# Mutating a minibinder against a barstar-domain protein

The target was a barstar (barnase inhibitor) domain-containing protein from Mesorhizobium, and the binder was a helical miniprotein of 68 residues. All structures and binding effects described here were computed, and none has been checked by experiment.

Target sequence: MQHRLVRVDCSQINDTADLHDRFAQTFGFPAFYGRNWDAWIDCMSHLDEPGAGLSAIHVEEGGIVVIHLSEAEALKRRRPDLLAALCESAAFVNWRRIEAGAAAILSLSFAA

Starting binder: SIEEKIKEKIREILKPKFIERMKKLPSKKNLEGVLKDVKEMLEELEDEEAKKEAEELIKILEEIIKSK

Modelled complex:
Amino acid sequence: MQHRLVRVDCSQINDTADLHDRFAQTFGFPAFYGRNWDAWIDCMSHLDEPGAGLSAIHVEEGGIVVIHLSEAEALKRRRPDLLAALCESAAFVNWRRIEAGAAAILSLSFAA
Amino acid sequence: SIEEKIKEKIREILKPKFIERMKKLPSKKNLEGVLKDVKEMLEELEDEEAKKEAEELIKILEEIIKSK
């Protein structure tokens, strides 16, 4: 099982727009990224499909992308709603994939 | 400039390969987010050719969303 670590520095996230910009830059989401959670879910659900053109970061089929969130404790204090939405969206990606007969693809790793 | 960055983004989204990818997206709400952004970009544009390109993209997005 391939594990791919992708680092996201939460210190640069102060609102919803920052979060989406940071993820789009880090994962290389396409120019038609809608900058909402549905768009995030679409893109993150296909990280094992390079041909879908929804990201520049990929894993092999059956692999896991580990999103390492640095400065996450400070983000939780500033914007607990954003951290909660991120966690819920990651869980939804995995749930929807499992319901469709695929494997989970995301894991979150938190650091202060 | 901000206007030049907007022009570049609109032209990138209008590329045929991106239009085809947008047609295949599972969530129309992703496209509704793009549509909202493009409408806001249109309000920032002064160049008439760029406005026409933004309006063309808006029509394409609306058609794709309607088909879902």
């Amino acid at each position: 099982m391939q594990h791919r670590l992708v680092r996201v520095d939460c210190s640069q996230i102060n609102d919803t727009a920052d979060l989406h910009d940071r993820f789009a830059q880090t994962f290389g989401f396409p120019a038609f990224y809608g900058r909402n959670w549905d768009a995030w879910i679409d893109c993150m659900s296909h990280l094992d499909e390079p041909g879908a053109g929804l990201s520049a970061i990929h894993v092999e089929e059956g692999g896991i992308v580990v999103i390492h969130l640095s400065e996450a404790e400070a983000l939780k204090r500033r914007r607990p709603d954003l951290l909660a939405a991120l966690c819920e969206s990651a869980a939804f990606v995995n749930w929807r994939r499992i319901e469709a007969g695929a494997a989970a693809i995301l894991s979150l790793s938190f650091a202060a | 400039s901000i206007e030049e960055k907007i022009k570049e983004k609109i032209r990138e989204i209008l590329k045929p390969k991106f239009i085809e990818r947008m047609k295949k997206l599972p969530s129309k709400k992703n496209l509704e987010g793009v549509l909202k952004d493009v409408k806001e970009m249109l309000e920032e544009l002064e160049d008439e050719e760029a406005k026409k390109e933004a309006e063309e993209l808006i029509k394409i997005l609306e058609e794709i969303i309607k088909s879902k």

The starting binder sat against the target loop running from Ala31 to Asn36 and the helix after it. Its first helix touched target Ala31 through Glu12 and Ile13. Binder Phe18, Arg21, Met22 and Leu25 in the second helix, with Val34 in the third, surrounded target Phe32. The third helix also supplied polar contacts: Lys29 hydrogen-bonded through its backbone to target Asn36, Asn30 bonded to target Gly34 and Asp42, and Asp37 formed a salt bridge with target Arg35.

Every mutation below was made in the binder, on the running best at the time.

## Serine 27 to arginine

Ser27, in the loop before the third helix, only grazed target Asp38 and Asp42. From what the model said, arginine likely diminished binding. The variant could not be placed reliably on the target. Nearby acids might seem to invite a positive charge, but this loop may have lacked room for so long a side chain.

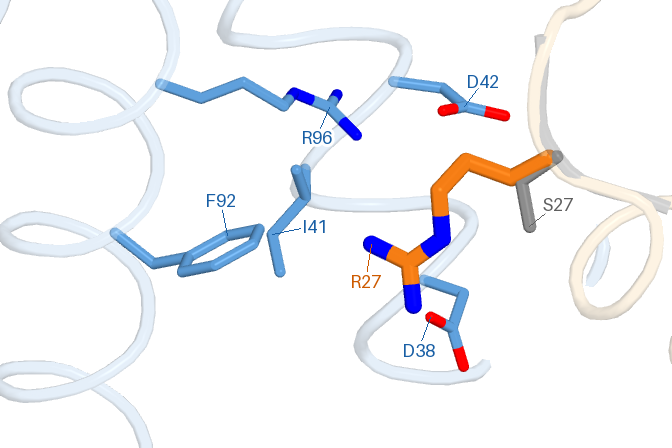
Serine 27 to arginine, overlaid on the earlier pose near target Asp38 and Asp42, with the old side chain gray, the new one orange and target residues blue. Only one of the repeated predictions is pictured each time, with dashes for its possible hydrogen bonds; the text goes by what most predictions agree on, which may be fewer bonds.

## Lysine 9 to glutamate and glutamate 12 to phenylalanine

In the first helix, Lys9 brushed target Ala31 and Glu12 rested against it. The predicted outcome of this pair was a loss of binding. No dependable pose emerged, and the cost could not be divided between the charge reversal and the added ring.

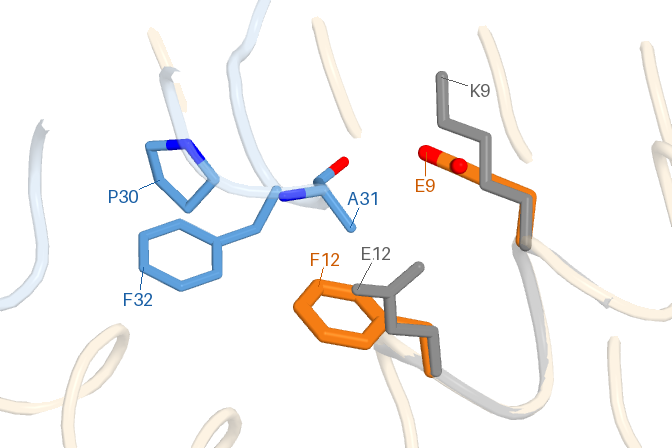
Lysine 9 to glutamate and glutamate 12 to phenylalanine, overlaid on the earlier pose beside target Ala31 and Phe32.

## Arginine 21 to lysine

Arg21, in the second helix, lay against target Phe32 and Gly53. The lysine variant was a stronger predicted binder and became the running best. Lys21 kept the Phe32 contact but left Gly53, while binder Asn30 gained a hydrogen bond to the backbone of target Phe32. The slimmer side chain, still positively charged, may have let the binder settle better against the loop.

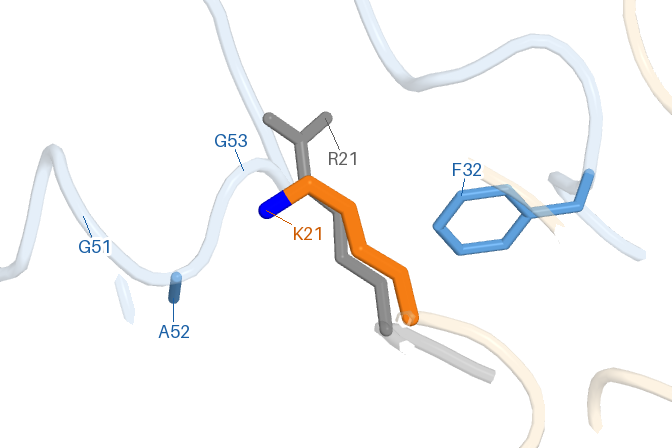
Arginine 21 to lysine, with target Phe32, Gly51, Ala52 and Gly53.

## Glycine 33 to tryptophan and aspartate 37 to glycine

In the third helix, Gly33 lightly touched target Gly34 and Asn36, and Asp37 paired with target Arg35. According to the model, these mutations likely diminished binding greatly, and the binder's placement became uncertain. Crowding by tryptophan, loss of the salt bridge and a helix loosened by glycine were all possible causes.

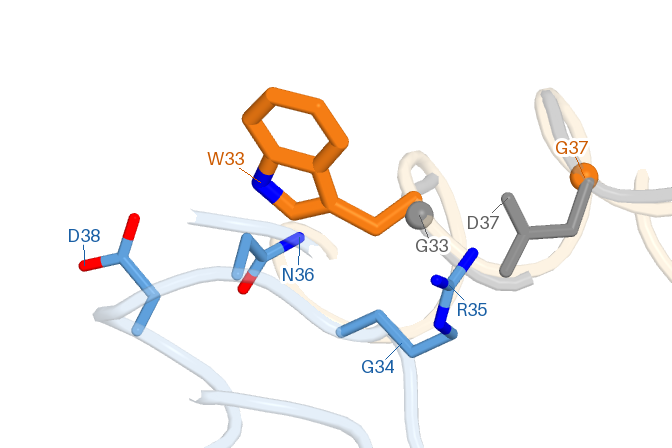
Glycine 33 to tryptophan and aspartate 37 to glycine, overlaid on the earlier pose near target Gly34, Arg35 and Asn36.

## Asparagine 30 to tyrosine and aspartate 37 to asparagine

Asn30 hydrogen-bonded to the backbone of target Phe32 and Gly34 and touched Tyr33 and Ala39, while Asp37 held its salt bridge. The computed outcome was a large loss of binding, with no trustworthy pose. Tyrosine may have been too long for the site, and asparagine removed the charge facing target Arg35, but neither effect was isolated.

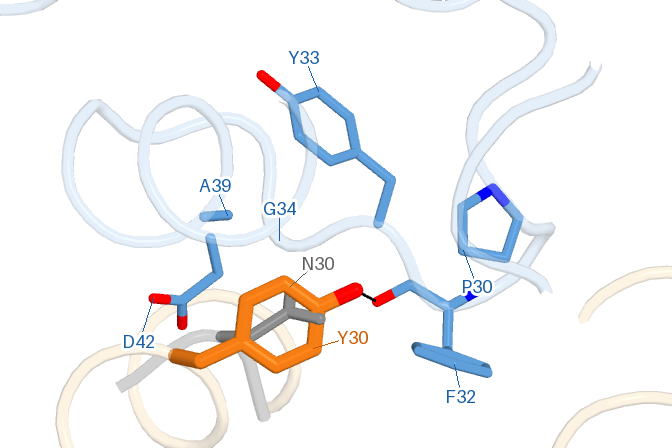
Asparagine 30 to tyrosine, with target Phe32, Tyr33, Gly34, Ala39 and Asp42.

## Lysine 21 to glycine and valine 34 to tyrosine

Lys21 and Val34 both contacted target Phe32, from different helices. This variant was predicted to bind far more weakly than the running best, and its position was unresolved. Removing one side chain and enlarging the other probably disrupted the fit around the target's ring.

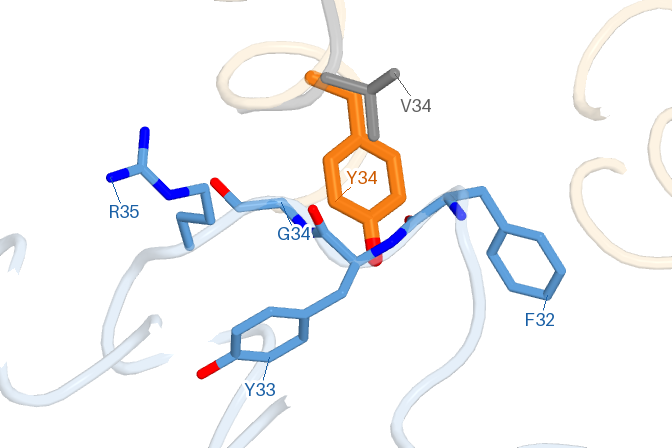
Valine 34 to tyrosine, overlaid on the earlier pose beside target Phe32, Tyr33 and Gly34.

## Glutamate 12 to alanine

Glu12 leaned on target Ala31 from the first helix. The model indicated that alanine likely weakened binding, and it gave no firm pose. Although alanine suits helices, it may have been too short to replace the packing of glutamate's methylene groups.

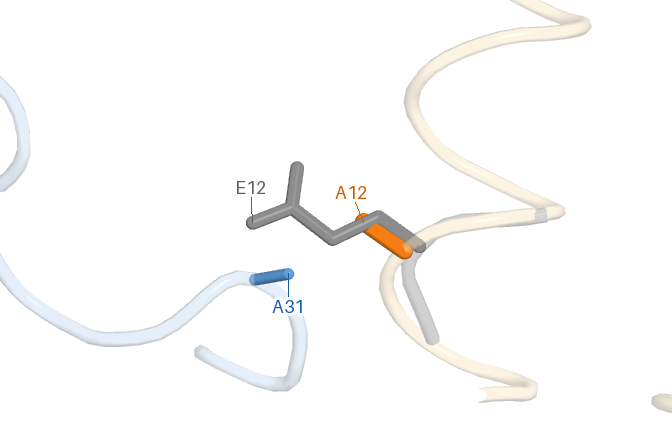
Glutamate 12 to alanine, beside target Ala31.

## Phenylalanine 18 to isoleucine

Phe18, in the second helix, packed against target Phe32. The predicted outcome of isoleucine was a large loss of binding. No convincing complex was found, suggesting that hydrophobicity alone was insufficient and that the flat ring's shape mattered.

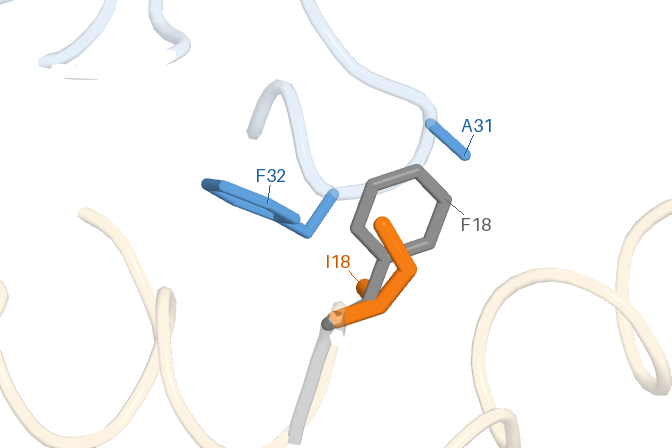
Phenylalanine 18 to isoleucine, overlaid on the earlier pose near target Ala31 and Phe32.

## Asparagine 30 to phenylalanine

Asn30, bonded to the target's loop backbone, was now mutated alone. The phenylalanine variant was a much weaker binder in the model and had no settled pose. Its ring could make none of those hydrogen bonds and probably left polar backbone groups without a partner.

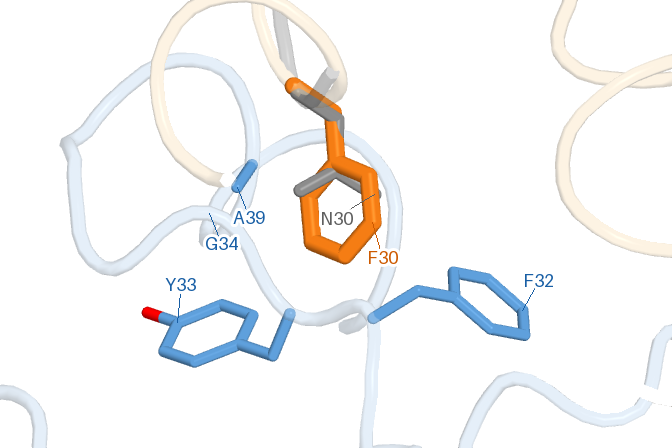
Asparagine 30 to phenylalanine, overlaid on the earlier pose among target Phe32, Tyr33, Gly34 and Ala39.

## Aspartate 37 to proline

Asp37 reached target Arg35 from within the third helix. From the modeling, proline likely reduced binding sharply, leaving the pose in doubt. Besides removing the charge, it may have bent the helix, since proline lacks the backbone NH that helical hydrogen bonding needs.

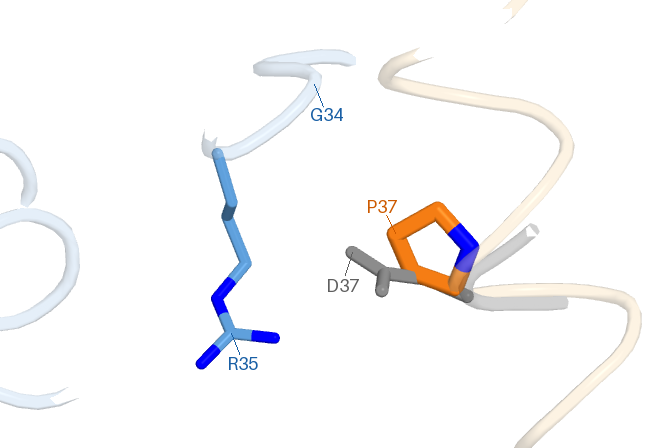
Aspartate 37 to proline, overlaid on the earlier pose near target Gly34 and Arg35.

## Glycine 33 to tyrosine

Gly33 made only glancing contact with target Gly34 and Asn36. The expected outcome of tyrosine was a large loss of binding, and the variant found no reliable placement. As with the tryptophan variant, a bulky ring may have blocked the close approach that glycine allowed.

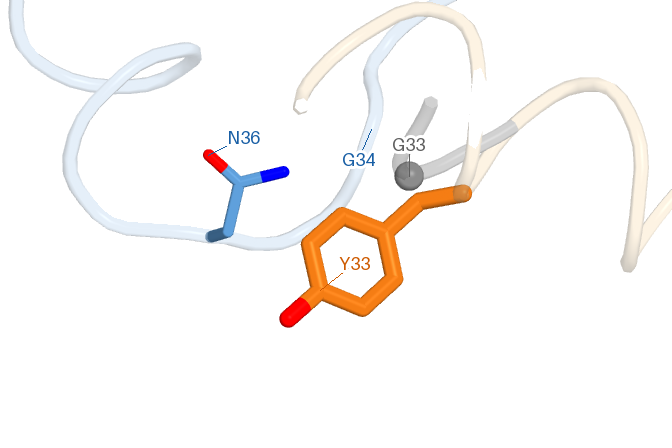
Glycine 33 to tyrosine, with target Gly34 and Asn36.

## Lysine 9 to glutamine and aspartate 37 to methionine

Lys9 skimmed target Ala31, and Asp37 was paired with target Arg35. This variant was a weaker predicted binder than the running best. Gln9 hydrogen-bonded to the target's Ala31 backbone, and Met37 packed against target Phe32 and Tyr33. Binder Ile13 also reached target Phe32, and binder Asn30 bonded to target Asp42.

However, the salt bridge disappeared, as did the hydrogen bonds from binder Lys29 and Asn30 to the target loop. The new contacts apparently did not make up for those lost.

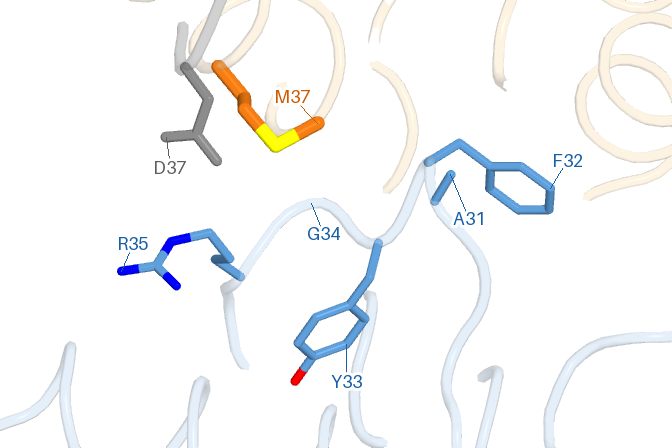
Aspartate 37 to methionine, with target Phe32, Tyr33 and Arg35.

## Lysine 15 to glutamate

Lys15, in the loop between the first two helices, had no steady contact with the target. From what the model said, glutamate likely enhanced binding greatly, and it was carried forward with Lys21.

Glu15 did not touch the target steadily either. Instead, binder Lys21 gained a hydrogen bond to the target's Gly51 backbone and packing against Gly53. Binder Leu25 shifted from target Phe32 to His46, and binder Asn30 lost its bond to the Phe32 backbone. The effect appeared indirect, perhaps because a negative charge near the start of the second helix steadied it.

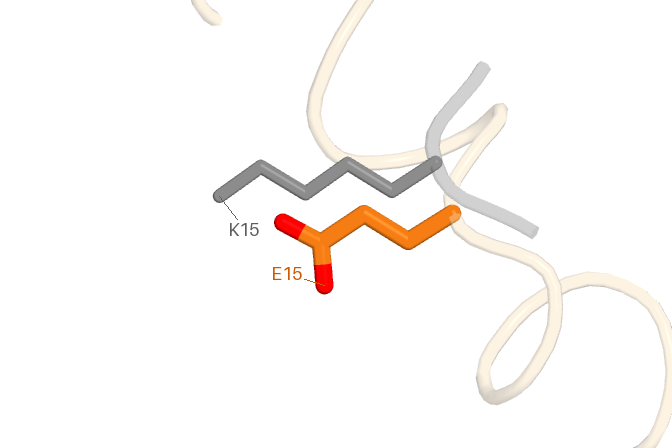
Lysine 15 to glutamate, with no target residue close enough to draw.

## Lysine 17 to glutamate

Lys17, early in the second helix, also made no lasting target contact. The computed outcome of glutamate was a large loss of binding. Glu17 stayed clear of the target, but binder Lys21 lost its bond to target Gly51 and binder Leu25 left target His46. The helix may have shifted, though the contacts did not explain why the same charge reversal acted so differently two positions apart.

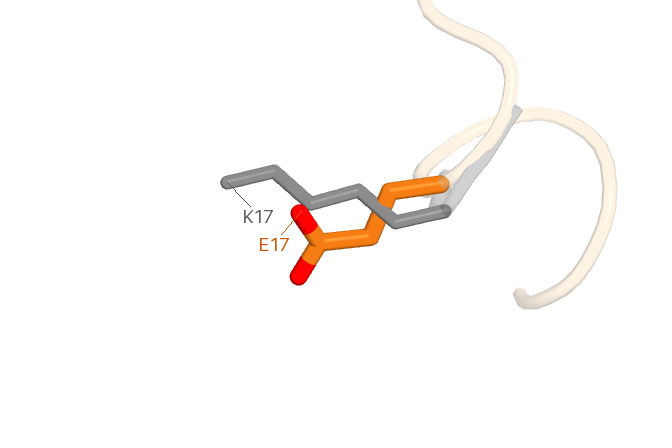
Lysine 17 to glutamate, with no target residue near enough to show.

## Proline 26 to alanine and asparagine 30 to lysine

Pro26, in a loop, now touched target Phe32. Asn30 bonded to target Asp42 and the Gly34 backbone and packed against Ala39. The double variant was predicted to be far weaker than the running best and could not be positioned with confidence. Alanine may have loosened the loop, or lysine may have been too long to reproduce asparagine's bonds.

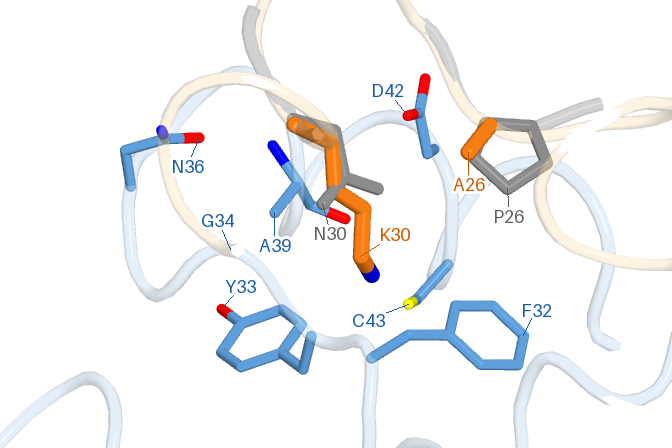
Proline 26 to alanine and asparagine 30 to lysine, overlaid on the earlier pose near target Phe32, Gly34, Ala39 and Asp42.

## Isoleucine 6 to glutamate and asparagine 30 to histidine

Ile6, in the first helix, had no regular target contact, whereas Asn30 linked target Gly34 and Asp42. The model suggested that the pair likely enhanced binding, and both mutations joined the running best.

Glu6 remained out of contact. His30 hydrogen-bonded to target Asp42 and the backbone of Phe32 and Gly34, and packed against Tyr33, Ala39 and Asp42. Binder Val34 lost a contact with target Tyr33. Histidine's compact, polar ring plausibly combined packing and hydrogen bonding in a way that phenylalanine, tyrosine and lysine could not, although its contribution was not separated from that of Glu6.

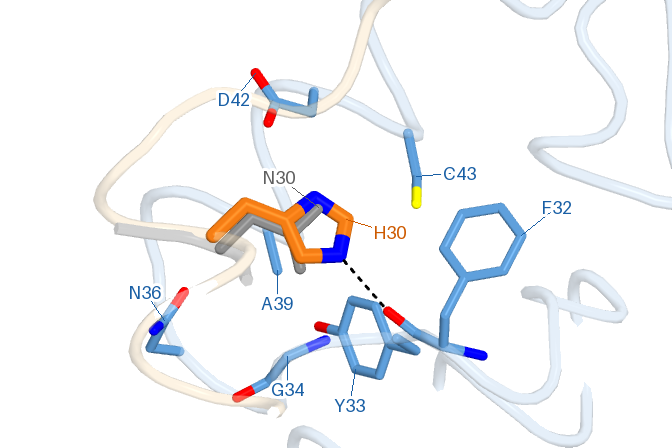
Asparagine 30 to histidine, with target Phe32, Tyr33, Gly34, Ala39 and Asp42.

## Valine 34 to threonine

Val34 pressed against target Phe32 from the third helix. The predicted outcome of threonine was a large loss of binding, with no credible pose. The two side chains have nearly the same shape, so the likely cost was placing a hydroxyl in a nonpolar environment.

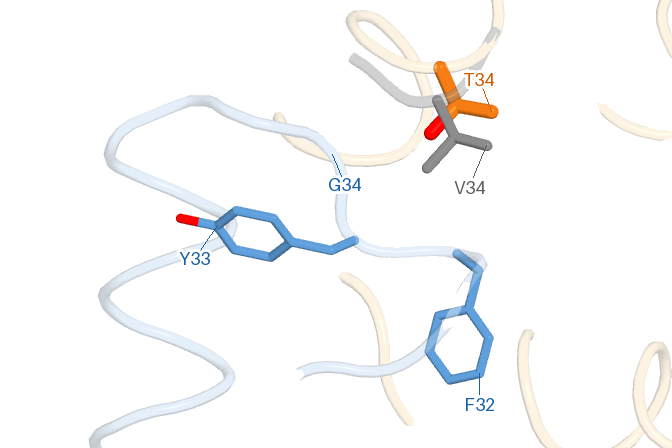
Valine 34 to threonine, overlaid on the earlier pose beside target Phe32, Tyr33 and Gly34.

## The resulting design

The best design carried isoleucine 6 to glutamate, lysine 15 to glutamate, arginine 21 to lysine and asparagine 30 to histidine. It was predicted to bind far better than the starting design, with a confidently modeled interface.

Final binder: SIEEKEKEKIREILEPKFIEKMKKLPSKKHLEGVLKDVKEMLEELEDEEAKKEAEELIKILEEIIKSK

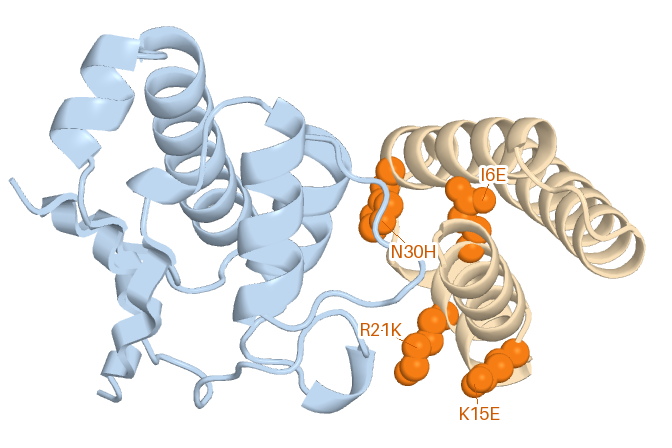
The whole final complex, with the target pale blue, the binder pale orange and the mutated side chains as orange spheres.

## What this target wants from a binder

The predictions favored a close nonpolar fit around target Phe32, formed by binder Ile13, Phe18, Met22, Pro26, Val34 and the stem of Lys21. Position 18 did best with its aromatic ring and position 34 with a small hydrophobic side chain. At the edges, binder Glu12 covered target Ala31, Lys21 reached the target's Gly51 backbone, and Leu25 met target His46 and Leu54.

Between the target's loop and Asp42, the models favored a compact hydrogen-bonding residue at binder position 30, histidine or asparagine. Next to it, binder Ser27 bonded to target Asp42 and the Lys29 backbone to target Asn36. Every variant that replaced binder Asp37 fared worse, although its salt bridge was not among the final contacts. Away from the interface, the predictions preferred glutamate at binder position 15 and lysine at 17.

The predictions argued against arginine at binder position 27, phenylalanine or tyrosine at 30, bulky rings at 33, a polar group at 34 and proline within the third helix.